Reading the interface between a minibinder and FlgC

The target is FlgC, a rod protein of the flagellar basal body, from Alphaproteobacteria.

Target sequence: MAASIGIALSGLTAQTRRLDASASNVANVRSTGAVPTTDGSAESKRAPYQPLAVAQTDANPGTRATFTPITPAYLQDYAPDDSAANGDGMVAAPNVDLATERVNQMAASRAYGANIAVVRTQDEMLTSLLDSKV

Starting binder, 86 residues: SKELNVKPIFDDKTKDLKIKLKGKGLSPFERLAIEELADIIEEMAKKKGLSDKKVEKLIKIILEQIEENFGIKIPPEFIFKFKDHN

Predicted starting complex, target first:
Amino acid sequence: MAASIGIALSGLTAQTRRLDASASNVANVRSTGAVPTTDGSAESKRAPYQPLAVAQTDANPGTRATFTPITPAYLQDYAPDDSAANGDGMVAAPNVDLATERVNQMAASRAYGANIAVVRTQDEMLTSLLDSKV
Amino acid sequence: SKELNVKPIFDDKTKDLKIKLKGKGLSPFERLAIEELADIIEEMAKKKGLSDKKVEKLIKIILEQIEENFGIKIPPEFIFKFKDHN
């Protein structure tokens, strides 16, 4: 493996953010709320959970992962007895697919473990880090 | 996704994720990862015979690289956890 410890650290932080986003989405899959309106009439009602995605961009070293909103954020769900339902009986449900989230968690966990393994092989770089100007 | 120990981390931690999106604090998984990384670095450094002071310095260097290069704010109290090692 020719990857530096910096690349492995970049991968660790990216995978932890993916795990955090997925865990939040799963925990809030049923956190419904008022269907958003353009005139602001829904602002006084319960707000639905905004599901999260993770975007990656190039960084030096490796990549940077940031939280971004999922688009579309909501699907409409029929719940006429819900206090947040609109005139059609609809609420906004987070656009979270539990099967997709499970796959994402498994992939992120495997990628996390791969980065840990790279760190464990970098014994010789520990001495180099101590010898650096800092 | 069906493990309960993953879900309760985020009831209050939705605010933690918002804070992290603003660049403040560590998320629950980031905290766990940094703790595991620090333990691994300590284990590897001690196997090489490095003194406790050099181990602490090495951990600080790695944590600073994470902050500078990856946009994560690491709370100072992480350093206190490693001072309690025997």
């Amino acid at each position: 493996m020719a990857a530096s410890i910096g690349i492995a650290l970049s991968g660790l932080t990216a995978q932890t953010r993916r795990l955090d986003a997925s865990a939040s989405n799963v925990a809030n899959v049923r956190s419904t709320g008022a269907v958003p309106t353009t005139d602001g009439s829904a602002e006084s009602k319960r707000a639905p959970y905004q599901p999260l995605a993770v975007a990656q961009t190039d960084a030096n070293p490796g990549t940077r992962a940031t939280f971004t909103p999922i688009t579309p954020a909501y699907l409409q769900d029929y719940a006429p007895d819900d206090s947040a339902a609109n005139g059609d009986g609809m609420v906004a449900a987070p656009n979270v697919d539990l099967a997709t989230e499970r796959v994402n968690q498994m992939a992120a966990s495997r990628a996390y473990g791969a980065n840990i393994a790279v760190v464990r092989t970098q014994d010789e770089m520990l001495t180099s880090l101590l010898d650096s100007k800092v | 996704s069906k493990e309960l120990n993953v879900k309760p981390i985020f009831d209050d931690k939705t605010k933690d994720l918002k804070i992290k999106l603003k660049g403040k604090g560590l998320s629950p998984f980031e905290r766990l990862a940094i703790e595991e990384l620090a333990d691994i670095i300590e284990e590897m450094a001690k196997k090489k015979g490095l003194s406790d002071k050099k181990v602490e310095k090495l951990i600080k260097i790695i944590l600073e690289q994470i902050e500078e290069n990856f946009g994560i704010k690491i709370p100072p109290e992480f350093i206190f956890k490693f001072k309690d090692h025997n």

The starting design lays two helices against a largely helical site. On its first helix, F29 rests on target T16, L19 and D20, while L37, I40 and M44 reach a stretch including target L12, I116, V119 and L126. On its second, L58 meets target L126, L129 and L130, and F70 meets target S10 and T13. All structures and binding outcomes here come from computation, and none has been measured.

Each variant is built on the template, the best design so far, and compared with it. Mutations are always in the binder, and target residues are marked as such.

Q: L37 packs against target L9, L12 and V119, and N69 makes a backbone hydrogen bond with target R64. What does L37I+N69Q do?

A: Predicted binding is essentially unchanged, so the template stays. I37 keeps only target L12, and Q69 trades the hydrogen bond for contact with target S10. Either both changes are mild or they offset each other.

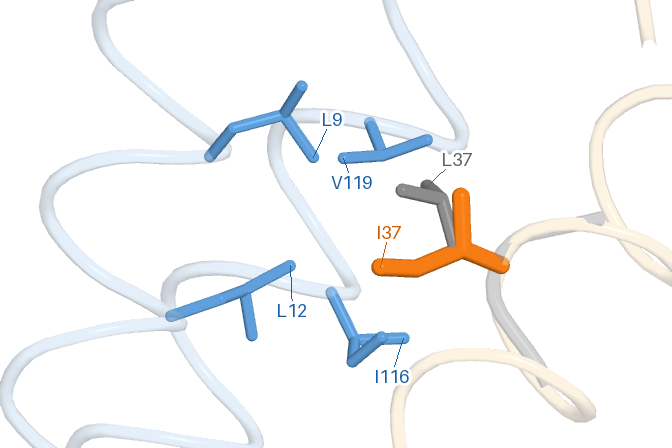
L37I near target L9, L12, I116 and V119, with the old side chain gray, the new one orange and target residues blue. These views use one predicted model apiece and draw its polar contacts as dashes; the text goes by what most predictions agree on, which may be fewer bonds.

Q: I41 touches target L126, and I62 touches target L9. How does I41L+I62Y fare?

A: It ranks worse, and no reliable bound structure emerges. Tyrosine may be too bulky or polar beside the target leucine, though the reshaped side chain at 41 could also be responsible.

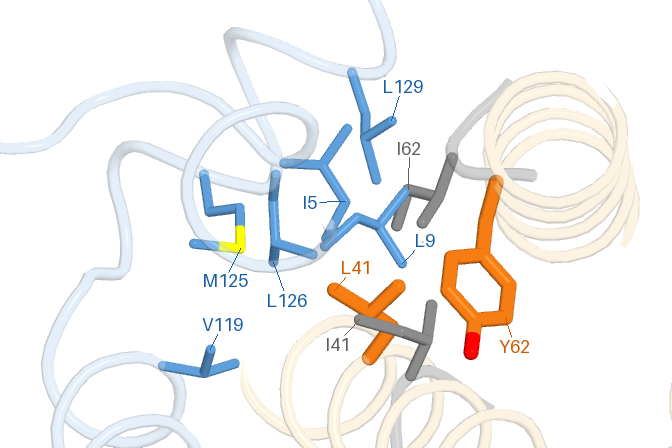
I41L+I62Y with target L9, L126 and L129 among the surrounding residues.

Q: S27 hydrogen-bonds to target D20, and F29 covers target T16, L19 and D20. I72 grazes target R17, while K20 has no steady partner. What follows from K20E+S27H+F29R+I72W?

A: Predicted binding is much weaker, and the binder cannot be placed with confidence. Losing an aromatic surface and a small hydrogen-bond donor at the same patch is a plausible cause, but the four mutations cannot be separated.

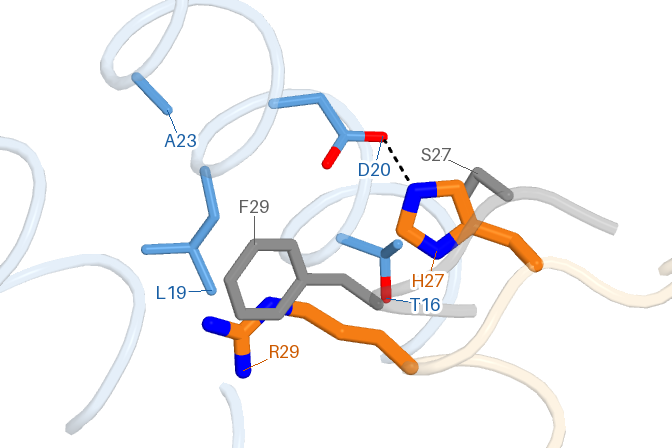
F29R and S27H beside target T16, L19, D20 and A23.

Q: L58 lies against target L126, L129 and L130, I66 against target L9, and N69 bonds to target R64. What about L58Q+I66V+N69F?

A: The combination is computed to be unfavorable, with an uncertain binding mode. A polar glutamine facing three leucines and a shorter side chain at 66 probably both weaken hydrophobic packing.

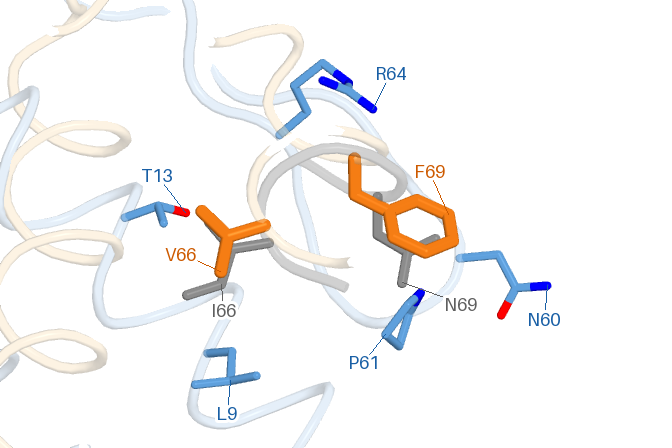
N69F and I66V laid onto the earlier design's pose, near target L9, T13 and R64.

Q: F29 covers target T16, L19 and D20, and E36 hydrogen-bonds to target Y112 while touching target I116. F70 sits on target S10 and T13, and I72 brushes target R17. How does F29Y+E36R+F70Y+I72V rank?

A: It ranks far worse, with no dependable pose. Both rings gain a hydroxyl that may be costly to bury, and position 36 reverses its charge. Any of these could contribute.

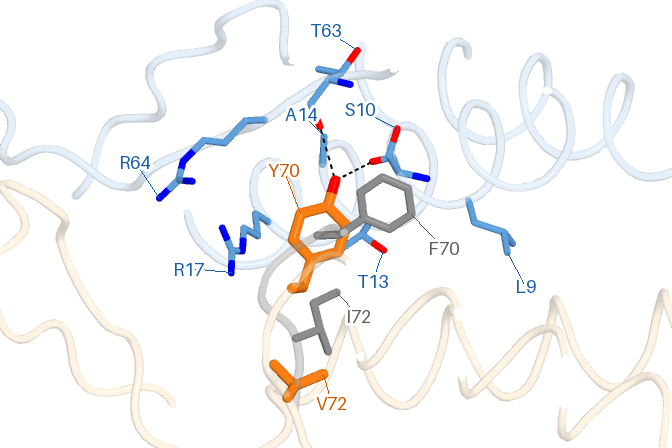
F70Y and I72V with target S10, T13 and R17 among the residues drawn.

Q: P28 skims target D20, E36 contacts target Y112 and I116, I66 meets target L9, and F70 meets target S10 and T13. What is the effect of P28K+E36Q+I66E+F70S?

A: Predicted binding is far weaker, and the placement is unresolved. A likely explanation is that the second helix loses two nonpolar contacts at once, with a charge now facing target L9.

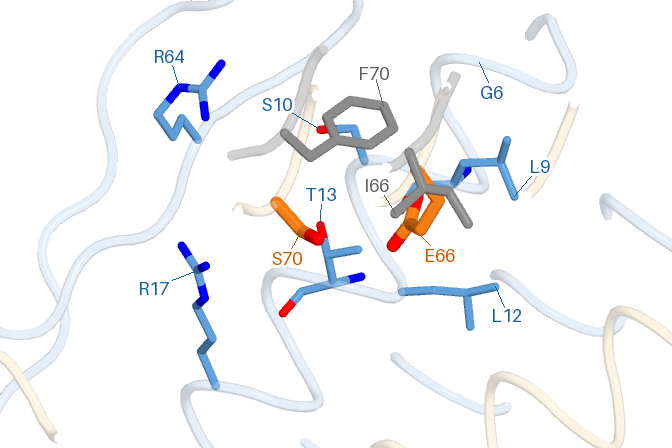
F70S and I66E overlaid on the earlier design's pose, near target L9, S10 and T13.

Q: K48 only just reaches target D123, L126 and T127, N69 bonds to target R64, and P75 makes no steady contact. What does K48R+N69Q+P75K do?

A: It ranks better and becomes the template. R48 forms a salt bridge with target E124 and packs against target T127, Q69 lies on target G6, L9 and S10, and K75 finds no steady partner. The pose shifts, so that A33, I40 and M44 gain target L12, V119 and T127 respectively, while some packing on target Y112, I116 and R120 is lost. Arginine's broad charged tip may suit this acidic patch, although no mutation is isolated.

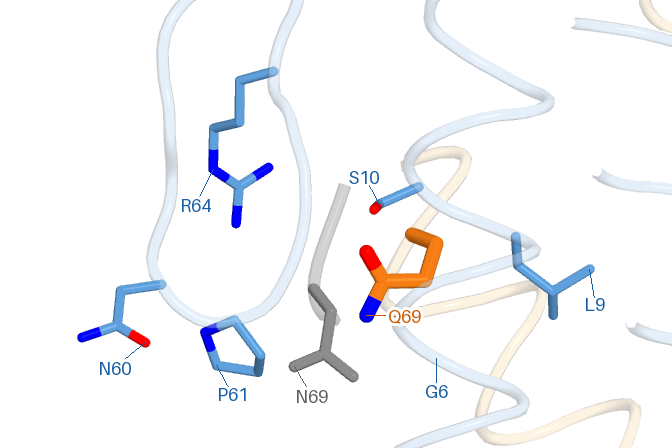
N69Q among target G6, L9, S10 and R64.

Q: A33 fits against target L12 and Y112, I40 against target V119 and R120, and K2 has no lasting contact. How does K2A+A33V+I40L fare?

A: It is computed to be strongly unfavorable and yields no trustworthy complex. Position 33 may lack room for a branched side chain, or leucine may fit position 40 poorly.

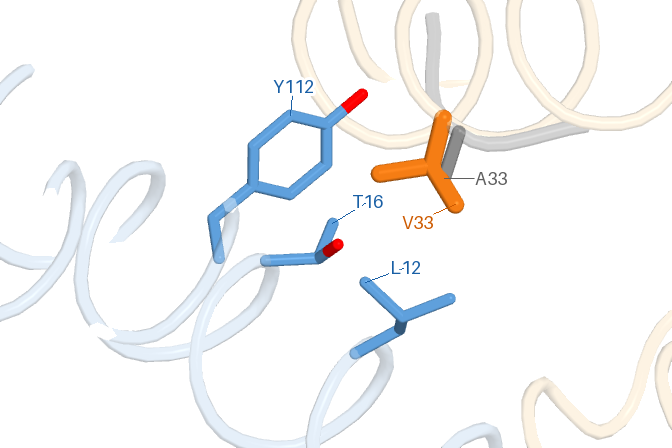
A33V beside target L12, T16 and Y112.

Q: E43 forms a salt bridge with target R120, and K57 leans on target L130. What happens with E43Y+K57Y?

A: The variant ranks much worse, and its pose is uncertain. Tyrosine cannot reproduce the charge pairing with target R120, which may matter, as may the bulky ring at 57.

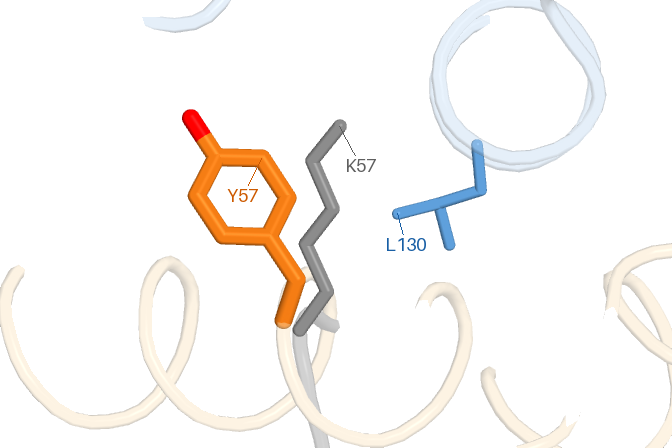
K57Y laid onto the earlier design's pose, next to target L130.

Q: E36 hydrogen-bonds to target Y112 and touches target I116, while Q65 rests on target I5. What is the result of E36D+Q65E?

A: Predicted binding is stronger, and both mutations are carried forward. D36 keeps the hydrogen bond but leaves target I116, E65 stays on target I5, and L32 now packs against target Y112. The shorter acid may let the helix settle around that tyrosine, though E65 could share the credit.

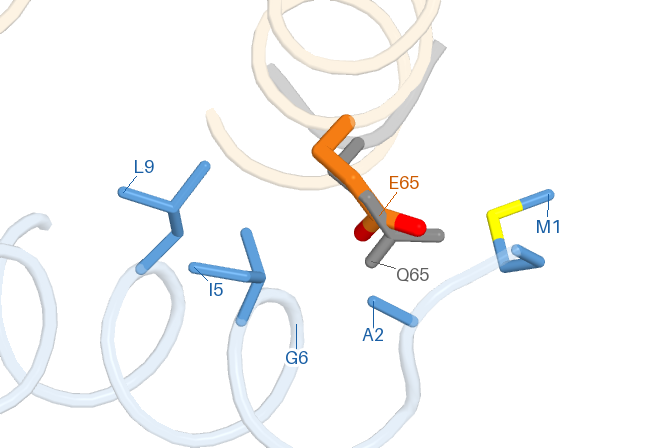
Q65E near target A2, I5, G6 and L9.

Q: In this template, P28 grazes target D20, and E30 grazes target T16 and D20. How does P28L+E30R rank?

A: It ranks far worse, with no convincing bound arrangement. Such faint contacts do not explain the drop. Proline may help shape the start of the first helix, or the charge reversal may disturb its surroundings.

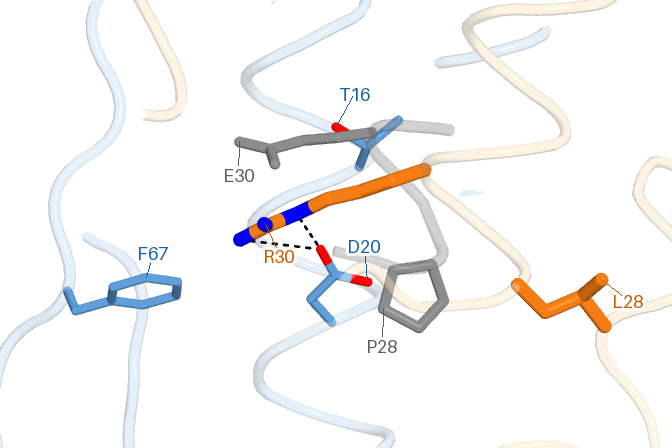
E30R and P28L with target T16, D20 and F67.

Q: L37 contacts target L9, L12 and V119, whereas K60 has no steady partner. What does L37I+K60R do?

A: It ranks about level with the template, which is kept. I37 holds target L9 and L12 but loses target V119, and R60 makes no steady contact. Both isoleucine variants suggest that position 37 tolerates this change of nonpolar shape.

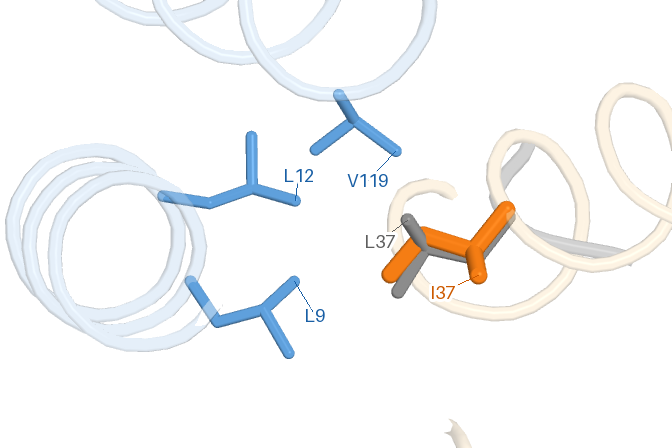
L37I against target L9, L12 and V119.

Q: S27 and D36 hydrogen-bond to target D20 and Y112 respectively. K54 packs on target L130 and pairs with target D131, and E65 touches target I5. What follows from S27P+D36Q+K54V+E65K?

A: Predicted binding is much weaker. P27 touches target D20 without the hydrogen bond, and V54 loses the salt bridge and hardly reaches target L130. Q36 keeps its bond and adds packing on target Y112 and I116, while K65 adds target L9. Elsewhere, F70 gains a backbone hydrogen bond with target R17, but K2 comes close to that same positive residue. The lost polar links and the repulsion may outweigh the added contacts.

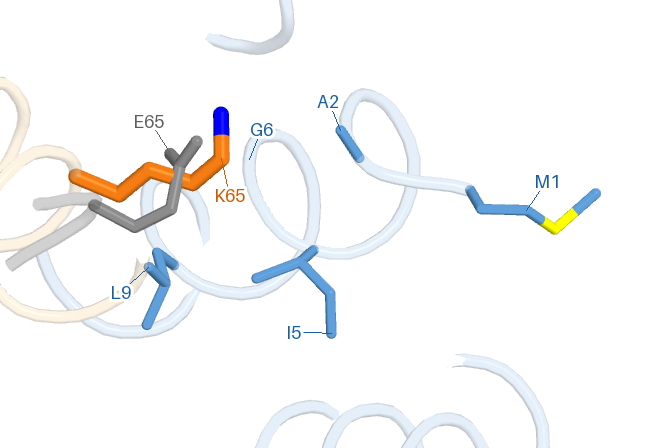
E65K near target A2, I5, G6 and L9.

Q: P28 brushes target D20, K57 meets target L130, E65 meets target I5, and F70 lies on target L12 and T13. How does P28V+K57N+E65D+F70M fare?

A: The set is computed to be highly unfavorable, and no clear pose is found. Shorter side chains at 57 and 65 may fall short of their partners, and methionine may not replace the flat ring at 70.

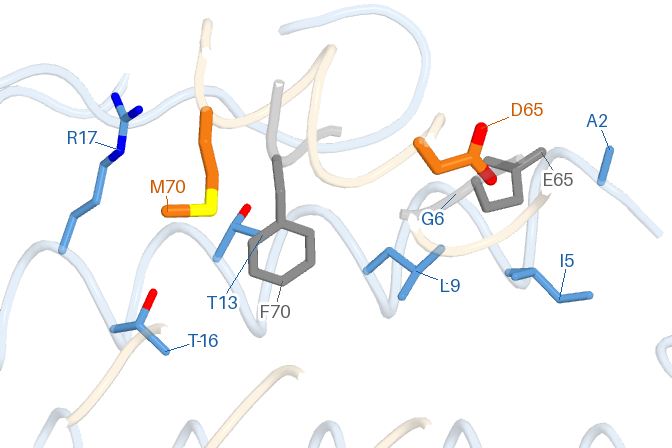
F70M and E65D with target I5, L9 and T13 among the residues shown.

Q: L32 packs against target Y112, while I34, I59 and I72 have no steady target contacts. What about L32M+I34L+I59V+I72V?

A: It ranks better and takes over as the template. M32 stays on target Y112, the other three remain without steady contacts, and I40 regains target I116. The contacts explain little here, but flexible methionine or adjusted packing within the binder may seat the helix better.

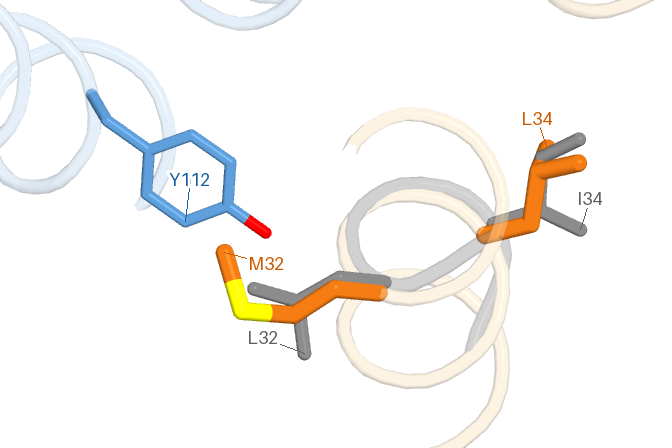
L32M and I34L shown with target Y112.

Q: F29 covers target T16, L19 and D20, and F70 touches target T13. R48 now pairs with target D123 and hydrogen-bonds to target T127. What does F29H+R48Y+F70E do?

A: Predicted binding is far weaker, with no reliable placement. Two nonpolar rings give way to polar groups and a salt-bridging charge disappears, so the loss probably has several sources.

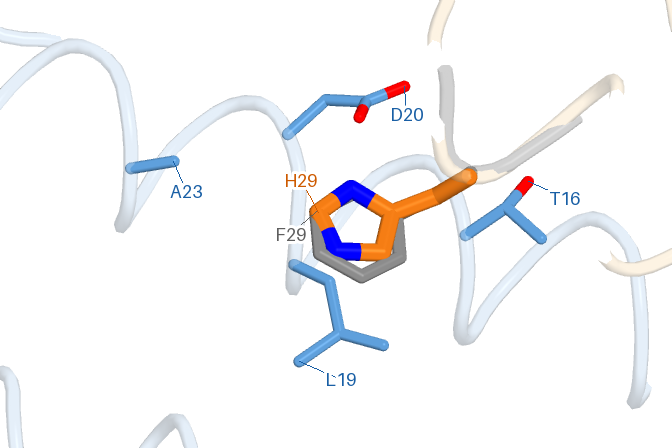
F29H beside target T16, L19, D20 and A23.

Q: L37 contacts target L9, L12 and V119, and E43 pairs with target R120. K57 hydrogen-bonds to the backbone of target L129 and, like L58, touches target L130. L58 also meets target L126. How does L37R+E43I+K57Q+L58R rank?

A: It ranks much worse, and the complex is poorly defined. Two arginines now occupy positions that faced hydrophobic patches, a likely penalty on top of losing the partner for target R120.

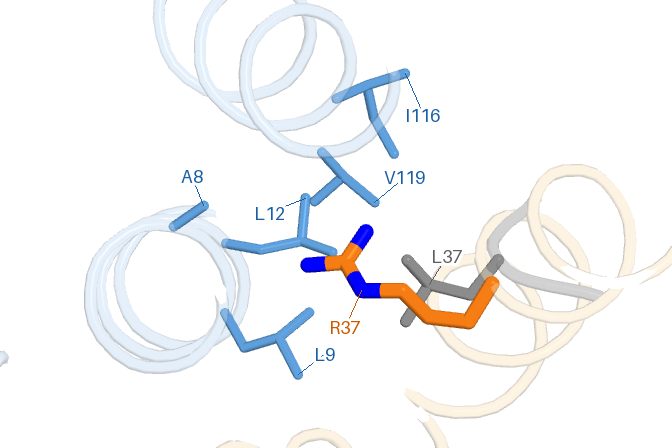
L37R laid onto the earlier design's pose, near target L9, L12 and V119.

The best design overall is the last template, carrying L32M+I34L+E36D+K48R+I59V+Q65E+N69Q+I72V+P75K. It ranks far better than the start, and its interface is predicted with confidence.

Final sequence: SKELNVKPIFDDKTKDLKIKLKGKGLSPFERMALEDLADIIEEMAKKRGLSDKKVEKLVKIILEEIEEQFGVKIKPEFIFKFKDHN

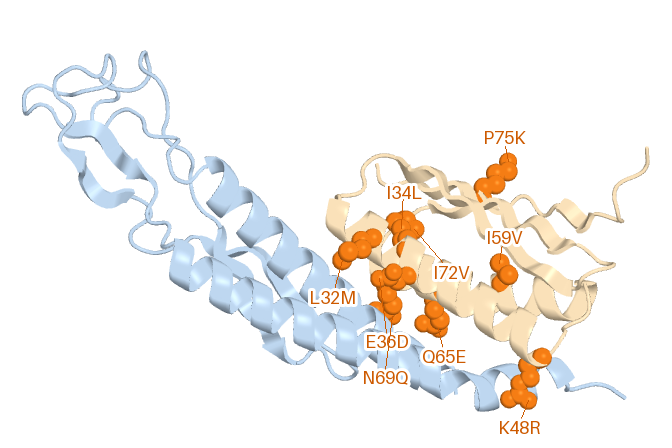
The final complex, with the target pale blue, the binder pale orange and the side chains that differ from the start as orange spheres.

The predictions favor a nonpolar center on the binder, with leucine or isoleucine at 37 against target L9 and L12, I40 on target I116 and V119, and M44 and L58 on target L126. Small A33 and flexible M32 sit against target Y112. Phenylalanine is favored at 29, over target T16 and L19, and at 70, on target T13.

Around that center, the predictions favor matched polar partners. S27 and D36 hydrogen-bond to target D20 and Y112, E43 pairs with target R120, K47 and R48 with target D123, and K54 with target D131. Long side chains at 57, 65 and 69 reach target L130, I5 and L9 respectively.

The predictions disfavor charged or polar groups facing the target's leucines, extra bulk at 33, and removal of the salt bridges. Every variant replacing P28, F29, K57 or F70 also ranks far worse. Because mutations always arrive in groups, these preferences are inferences from combinations, and a single position may be more tolerant than it appears.